Designing a minibinder against S100 calcium binding protein V2

The starting design is a 67-residue minibinder that lays two helices across S100 calcium binding protein V2 from Protacanthopterygii. All structures and outcomes here come from computation, and none has been measured.

Target: MAEQHSDLEKAINTLVTKFHAAAANKGPTLQTKEFKDLLASQLPNLVKTGGSEQGLGKMMKQMGVSDGEGITFKHFWGLIQSLATTQHDLISKKVSKSSCVLL

Starting design: SMVRMAIKRRIRLVKLLIRIDKAALKTLDDIGDDSEIVKDWKKELRDNHLRPNQKELKALKKALKNN

Predicted starting complex, target first:
Amino acid sequence: MAEQHSDLEKAINTLVTKFHAAAANKGPTLQTKEFKDLLASQLPNLVKTGGSEQGLGKMMKQMGVSDGEGITFKHFWGLIQSLATTQHDLISKKVSKSSCVLL
Amino acid sequence: SMVRMAIKRRIRLVKLLIRIDKAALKTLDDIGDDSEIVKDWKKELRDNHLRPNQKELKALKKALKNN
């Protein structure tokens, strides 16, 4: 847990850098598919915690983002925080899980 | 007690969220994009995530002392 501190910050760095590159080139938003692909590449364990690609889409709709709608930075960061919270709560309740993964 | 354990669990999460918020701000600073769009992203991070999380952490630490 403690030894993955720099790995987490590297993952966040990459995620934010890629969001910036995608949004700046195509306006202030990122498309839903691009966002899902970005999460799967950079935070694959977090996507698994969201219950697959389908569960991620449900969380996005609960935030007010529909399919085909662009992802603002507000939506992007709100989802990151929600996924981190969900993963943390699952890990805290299931001490006997064979893998303990944070973002 | 169950209350203390719940508070400690929340403290760990909020500390994680603060680290994530700070990493994002540092990345945006390092990119050096001075556009109004990125300034708005930094403002969103600071005002709606980092500062509320820091405020919650302070409140949680106080609650832990009282339990």

Binder helix 1 runs from target H88 and S92, past W77 and I12, to H20. Helix 2 covers target F73, K74 and W77. Below, substituted residues belong to the binder, and the residues they contact belong to the target. Each variant is made from the best design so far and compared with it.

What do R12->Q and E44->D do? R12 grazes target H88, and E44 rests on F73 and K74.

Result: The pair is predicted to be neutral and is not kept. Q12 still grazes H88, while the shorter D44 hardly reaches its partners, suggesting that those contacts contribute little.

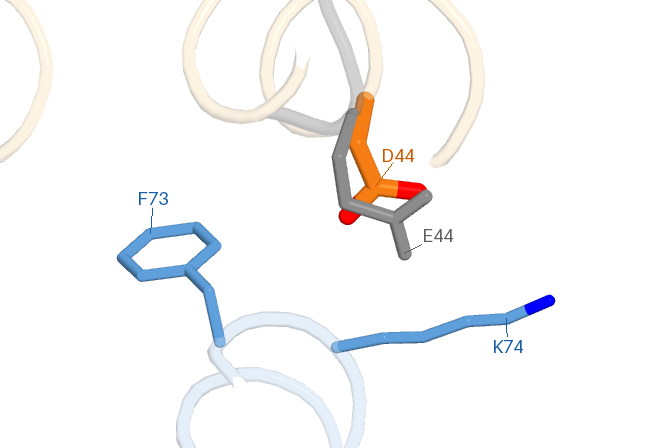
E44->D beside target F73 and K74, with the old side chain gray, the new one orange and target residues blue. Here and below, any dashes link polar atoms that lie close in one sampled model; some don't hold up in repeat predictions, and the text doesn't count them.

How do R12->K and L13->P fare? R12 skims target H88, and L13 lies against T85 and H88.

Result: Predicted affinity is about the same, so neither is kept. K12 has no lasting contact and P13 touches only H88. Proline usually strains a helix, but binder L16 now meets H88 and may compensate.

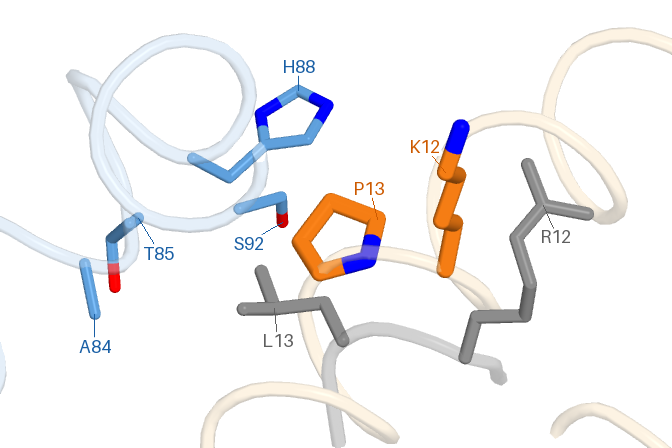
L13->P and R12->K near target A84, T85, H88 and S92.

What follows from R12->Q, R19->S and D21->I? R12 brushes target H88, R19 hydrogen-bonds to H5 and forms a salt bridge with E9, and D21 hydrogen-bonds to W77 and Q81.

Result: No real change in affinity is expected, and the starting design stays. Those polar bonds vanish, so they seem dispensable, although new packing of I21 on W77 may offset the loss.

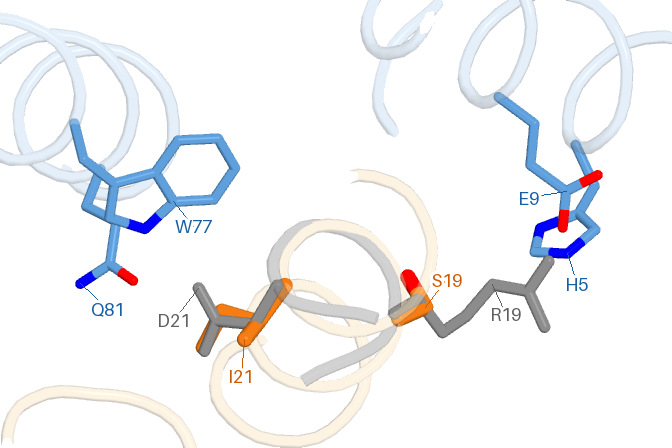
R19->S and D21->I with target H5, E9, W77 and Q81.

What about D21->L with A23->G? D21 bonds to target W77 and Q81, while A23 sits against E9 and I12.

Result: This variant is predicted to bind far more weakly and is dropped, with no reliable placement on the target. Since position 21 accepted isoleucine, suspicion falls on glycine, which removes packing and loosens helices.

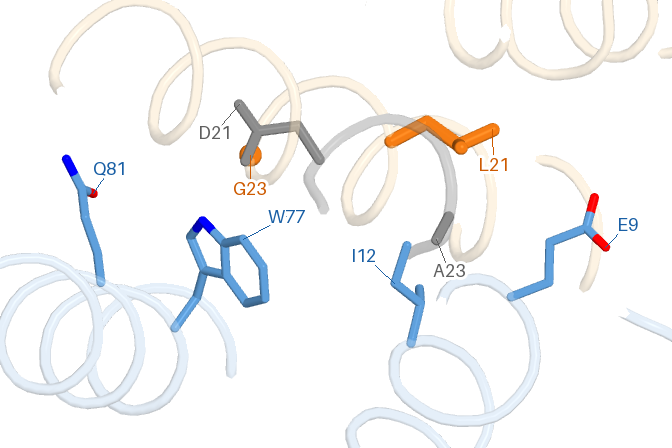
D21->L and A23->G among target E9, I12, W77 and Q81.

How does the design respond to L16->G, D21->W and I37->M? L16 lightly touches target L8 and L102, D21 bonds to W77 and Q81, and I37 grazes P28.

Result: Predicted affinity is much lower, and the variant is discarded. Its binding position is uncertain. Glycine may destabilize helix 1, or tryptophan may crowd target W77.

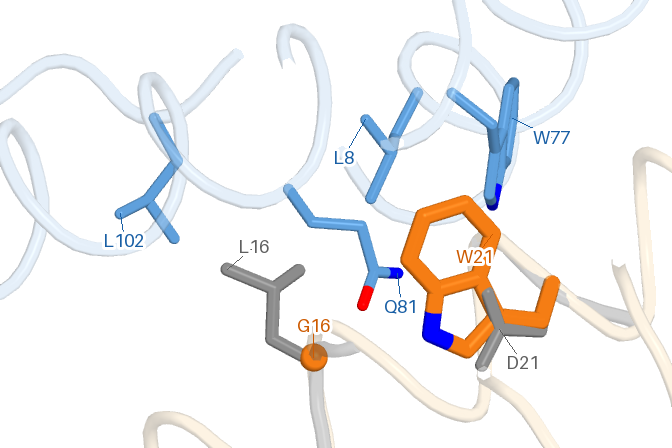
D21->W and L16->G overlaid on the earlier pose, with target L8, W77, Q81 and L102.

What happens with R19->V, A24->R and L45->Y? R19 engages target H5 and E9, A24 lies against W77, and L45 contacts F73 and W77.

Result: The set is predicted to be strongly deleterious and is rejected. No dependable complex emerges, but a long, charged arginine plausibly fits poorly in alanine's space beside target W77.

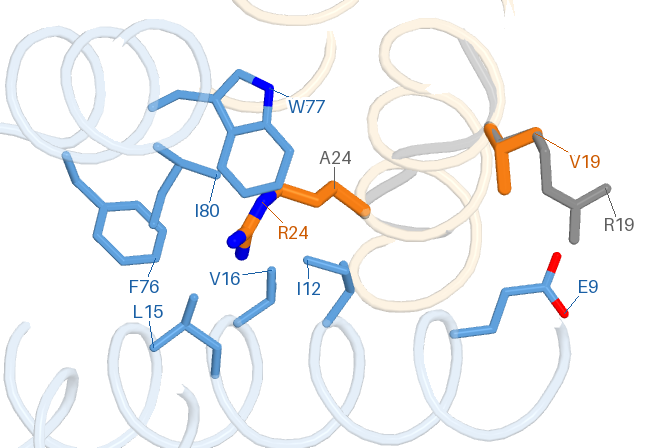
R19->V and A24->R overlaid on the earlier pose, near target E9, I12, V16 and W77.

Where do L17->M and L28->R lead? L17 leans on target Q81, and L28 on V16.

Result: A far weaker binder is expected, and the starting design remains. The variant finds no convincing fit. Methionine resembles leucine, so a charge against nonpolar target V16 is the likelier cause.

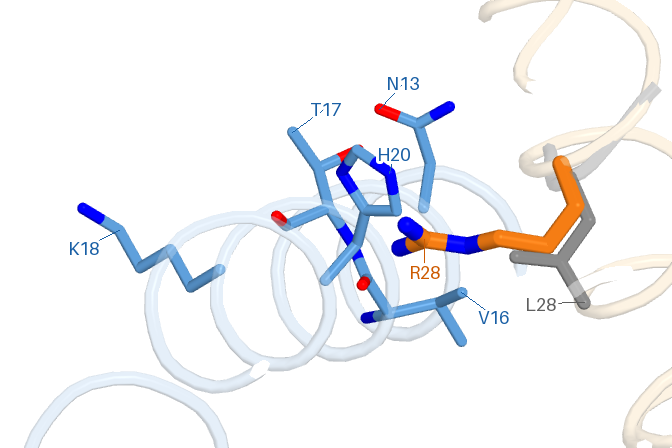
L28->R overlaid on the earlier pose, near target N13, V16, T17 and H20.

What comes of I20->M, W41->E and K62->V? I20 contacts target L8, I12, W77 and L103. W41 covers F19, H20, A23 and F73, and K62 has no steady partner.

Result: This variant is predicted to bind more tightly and becomes the best design so far. M20 trades L103 for I80 and A84, perhaps because its flexible chain fills this hydrophobic patch better. E41 hydrogen-bonds to H20, replacing binder D33 there, and still touches F73. V62 stays off the interface. No single substitution can be credited.

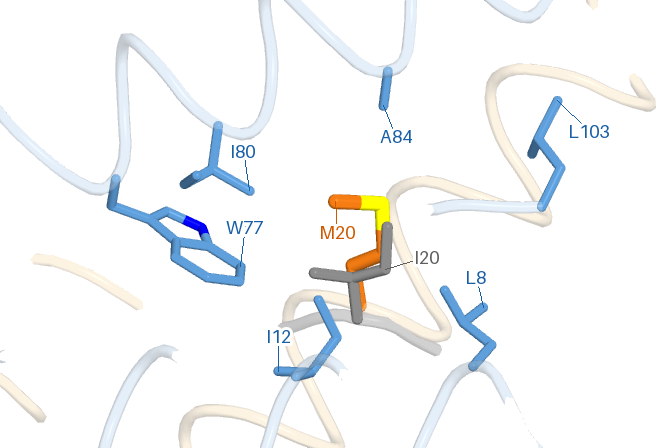
I20->M among target L8, I12, W77, I80, A84 and L103.

What is the effect of N48->E and H49->F? N48 makes no stable contact, while H49 now touches target W77 and hydrogen-bonds to Q81.

Result: The pair is expected to enhance affinity, and both are carried forward. E48 rests on K74, and F49 spreads over K74, W77, G78 and Q81. The nonpolar ring probably suits the surface exposed by tiny G78, though the substitutions are not tested separately.

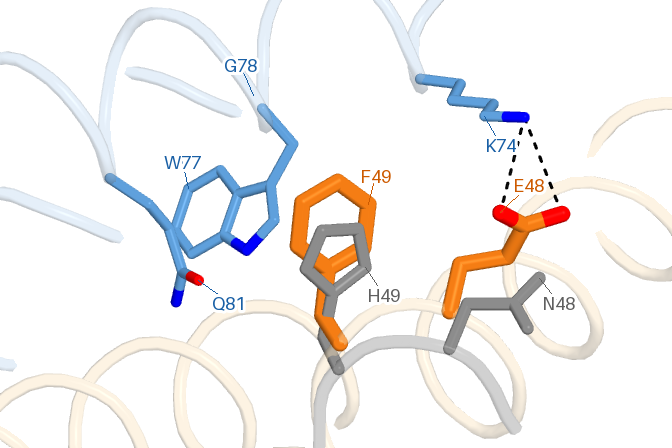
H49->F and N48->E with target K74, W77, G78 and Q81.

How do E44->W and L45->K compare? E44 now only skims target K74, and L45 lies on F73 and W77.

Result: Predicted affinity is lower, so both are dropped. W44 reaches F73, K74 and W77, but K45 loses F73, and binder L17 and D21 lose hydrogen bonds to Q81. Placing a charge against the aromatic patch may outweigh the added packing.

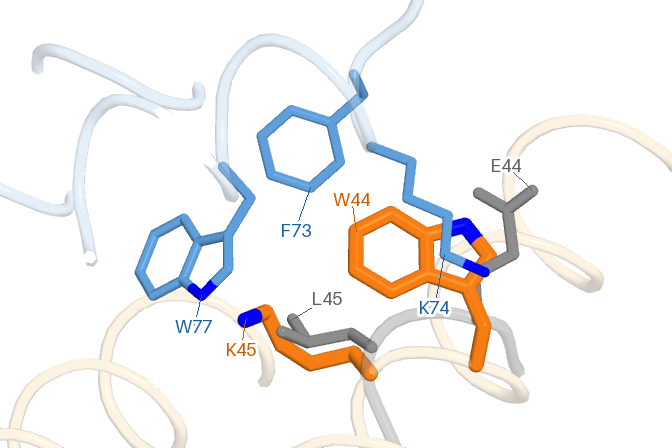
E44->W and L45->K beside target F73, K74 and W77.

What do L17->P and F49->V bring? L17 meets target Q81 through packing and a backbone hydrogen bond, and F49 spans K74, W77, G78 and Q81.

Result: The variant is expected to be a weaker binder and is set aside. P17 keeps only the hydrogen bond, and V49 scarcely reaches W77 and Q81. Lost packing or proline's strain on the helix could be responsible.

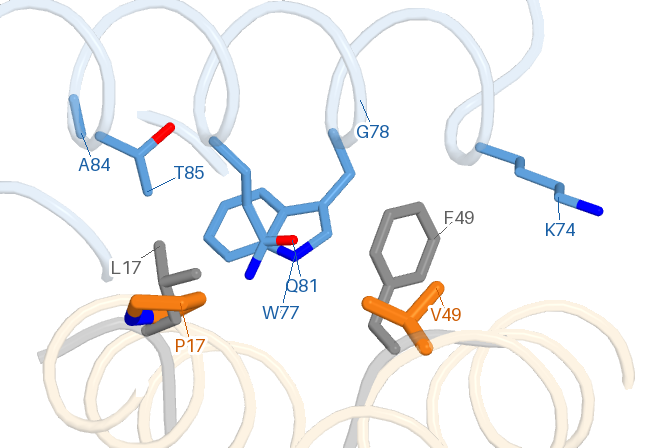
F49->V and L17->P near target K74, W77, G78, Q81 and T85.

What happens with R9->E and I31->S? R9 rests on target S92, and I31 on H20.

Result: Predicted affinity hardly moves, and neither is adopted. E9 hydrogen-bonds to H88 and S92, while S31 loses contact. Either these edge positions matter little or the effects cancel.

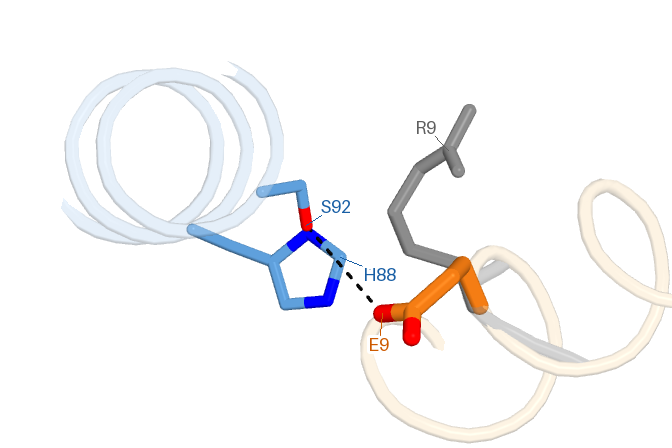
R9->E beside target H88 and S92.

How about R9->K and A23->I? R9 touches target S92, and A23 contacts E9 and I12.

Result: These are predicted to be neutral and are not retained. K9 shifts to H88, and I23 keeps alanine's partners, so position 23 apparently has room for a larger side chain.

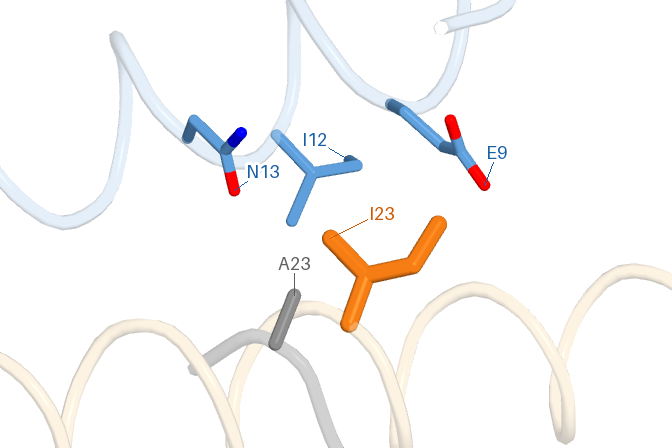
A23->I with target E9, I12 and N13.

What follows from R9->F, E48->K and F49->R? R9 meets target S92, E48 meets K74, and F49 covers the surface around W77 and G78.

Result: The trio is expected to reduce affinity sharply and is rejected. No trustworthy arrangement is found. Losing the ring at 49 while adding positive charges near target K74 is a plausible cause.

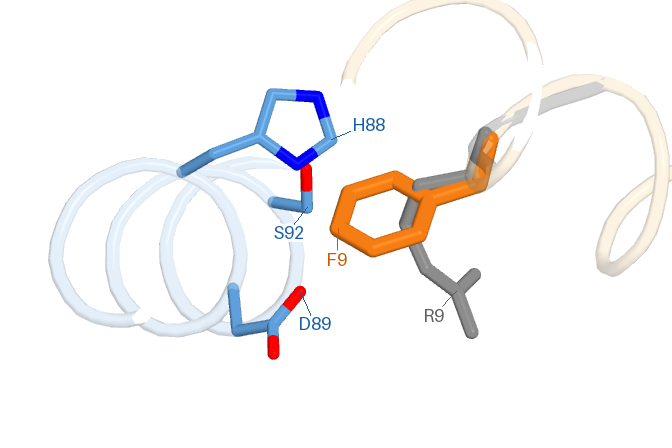
R9->F overlaid on the earlier pose, with target H88, D89 and S92.

Where do L17->T, R19->N and T27->F lead? L17 engages target Q81. R19 contacts H5 and L8 and pairs with E9, while T27 touches V16 and hydrogen-bonds to N13.

Result: This variant is predicted to bind more weakly and is dropped. T17 preserves its contacts, N19 merely grazes L8, and F27 packs without the hydrogen bond. Serine was tolerated at 19 earlier, so the change at 27 may matter more.

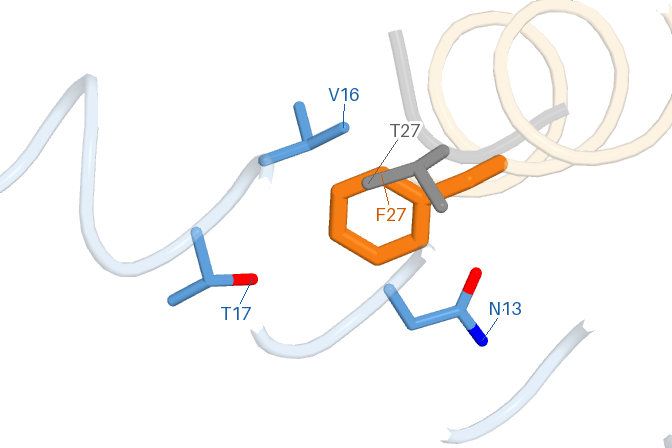
T27->F beside target N13, V16 and T17.

What do R19->Y, E44->Q and E48->R do? R19 contacts target H5, L8 and E9, E44 brushes K74, and E48 rests on it.

Result: Expected affinity is essentially unchanged, and the variant is not kept. Y19 gives up the salt bridge but hydrogen-bonds to the H5 backbone. R48 still lies on K74, suggesting that position 48 needs no negative charge.

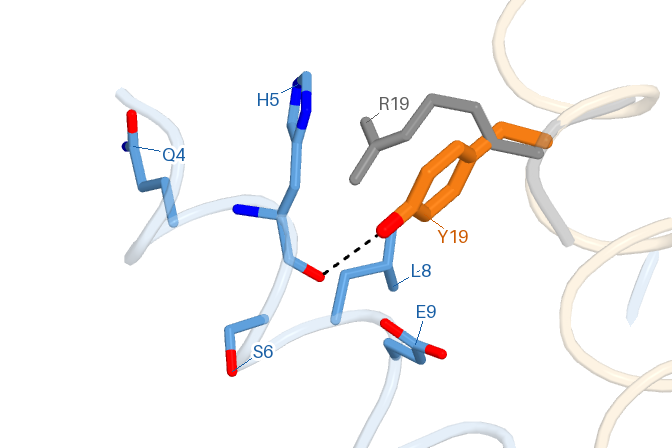
R19->Y near target H5, L8 and E9.

How do L13->I and E41->W fare? L13 contacts target T85 and H88, while E41 bonds to H20 and touches F73.

Result: The pair is predicted to be deleterious and is discarded. I13 keeps the same partners. W41 covers more surface but loses the hydrogen bond, while binder E48 leaves K74 and F49 leaves Q81. The bulky ring may displace helix 2, though isoleucine could also contribute.

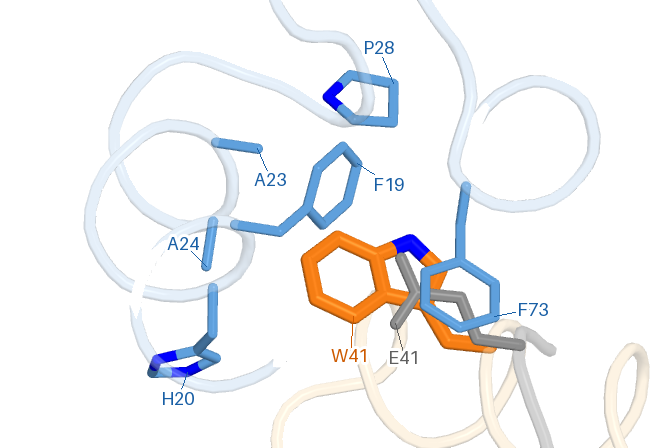
E41->W among target F19, H20, A23, A24 and F73.

What comes of T27->H, E48->W and F49->L? T27 bonds to target N13, E48 touches K74, and F49 spans K74, W77, G78 and Q81.

Result: Lower affinity is predicted, and the variant is not adopted. H27 bonds to T17 instead, W48 stays on K74, and L49 retains only W77. As with valine, reduced coverage at 49 is a likely factor.

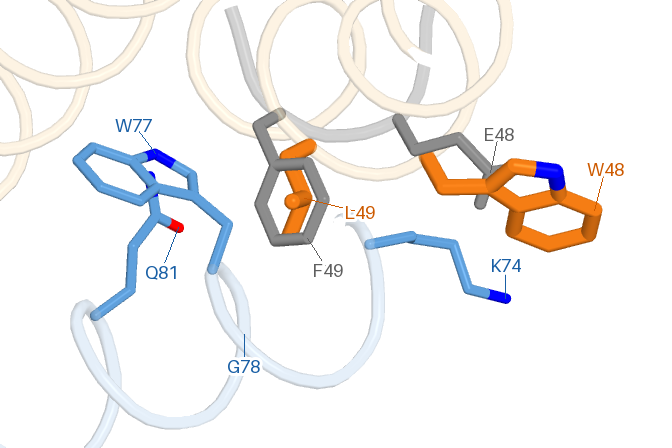
F49->L and E48->W with target K74, W77, G78 and Q81.

The best design overall carries I20->M, W41->E, N48->E, H49->F and K62->V. It has a confidently modelled interface and is predicted to bind far more tightly than the starting design.

Final design: SMVRMAIKRRIRLVKLLIRMDKAALKTLDDIGDDSEIVKDEKKELRDEFLRPNQKELKALKVALKNN

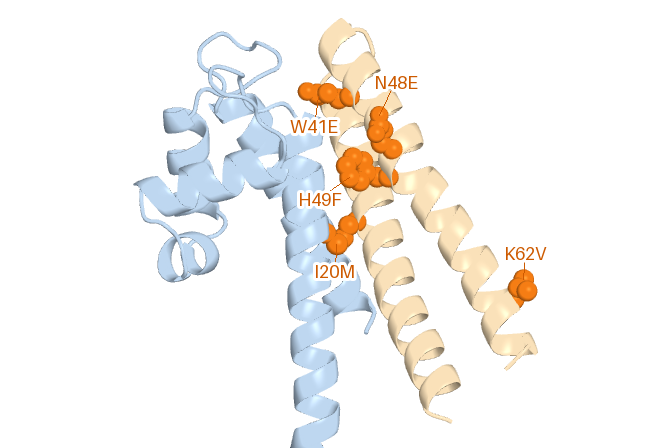
The final complex, with the target pale blue, the binder pale orange and the substituted side chains as orange spheres.

The predictions favor nonpolar packing around target W77: a flexible methionine at binder position 20 reaching I80 and A84, a small alanine at 24, leucine at 45 against F73, and phenylalanine at 49 over G78. Nearby, they favor leucine at 28 on target V16, with hydrogen bonds from binder T27 to target N13 and from binder E41 to target H20. Binder positions 9, 12, 19, 44 and 48 accept varied side chains. These preferences are inferred from combined substitutions, as are the things to avoid: glycine within helix 1, positive charges at 24, 28, 45 or 49, bulky rings at 27 or 41, and smaller side chains at 49.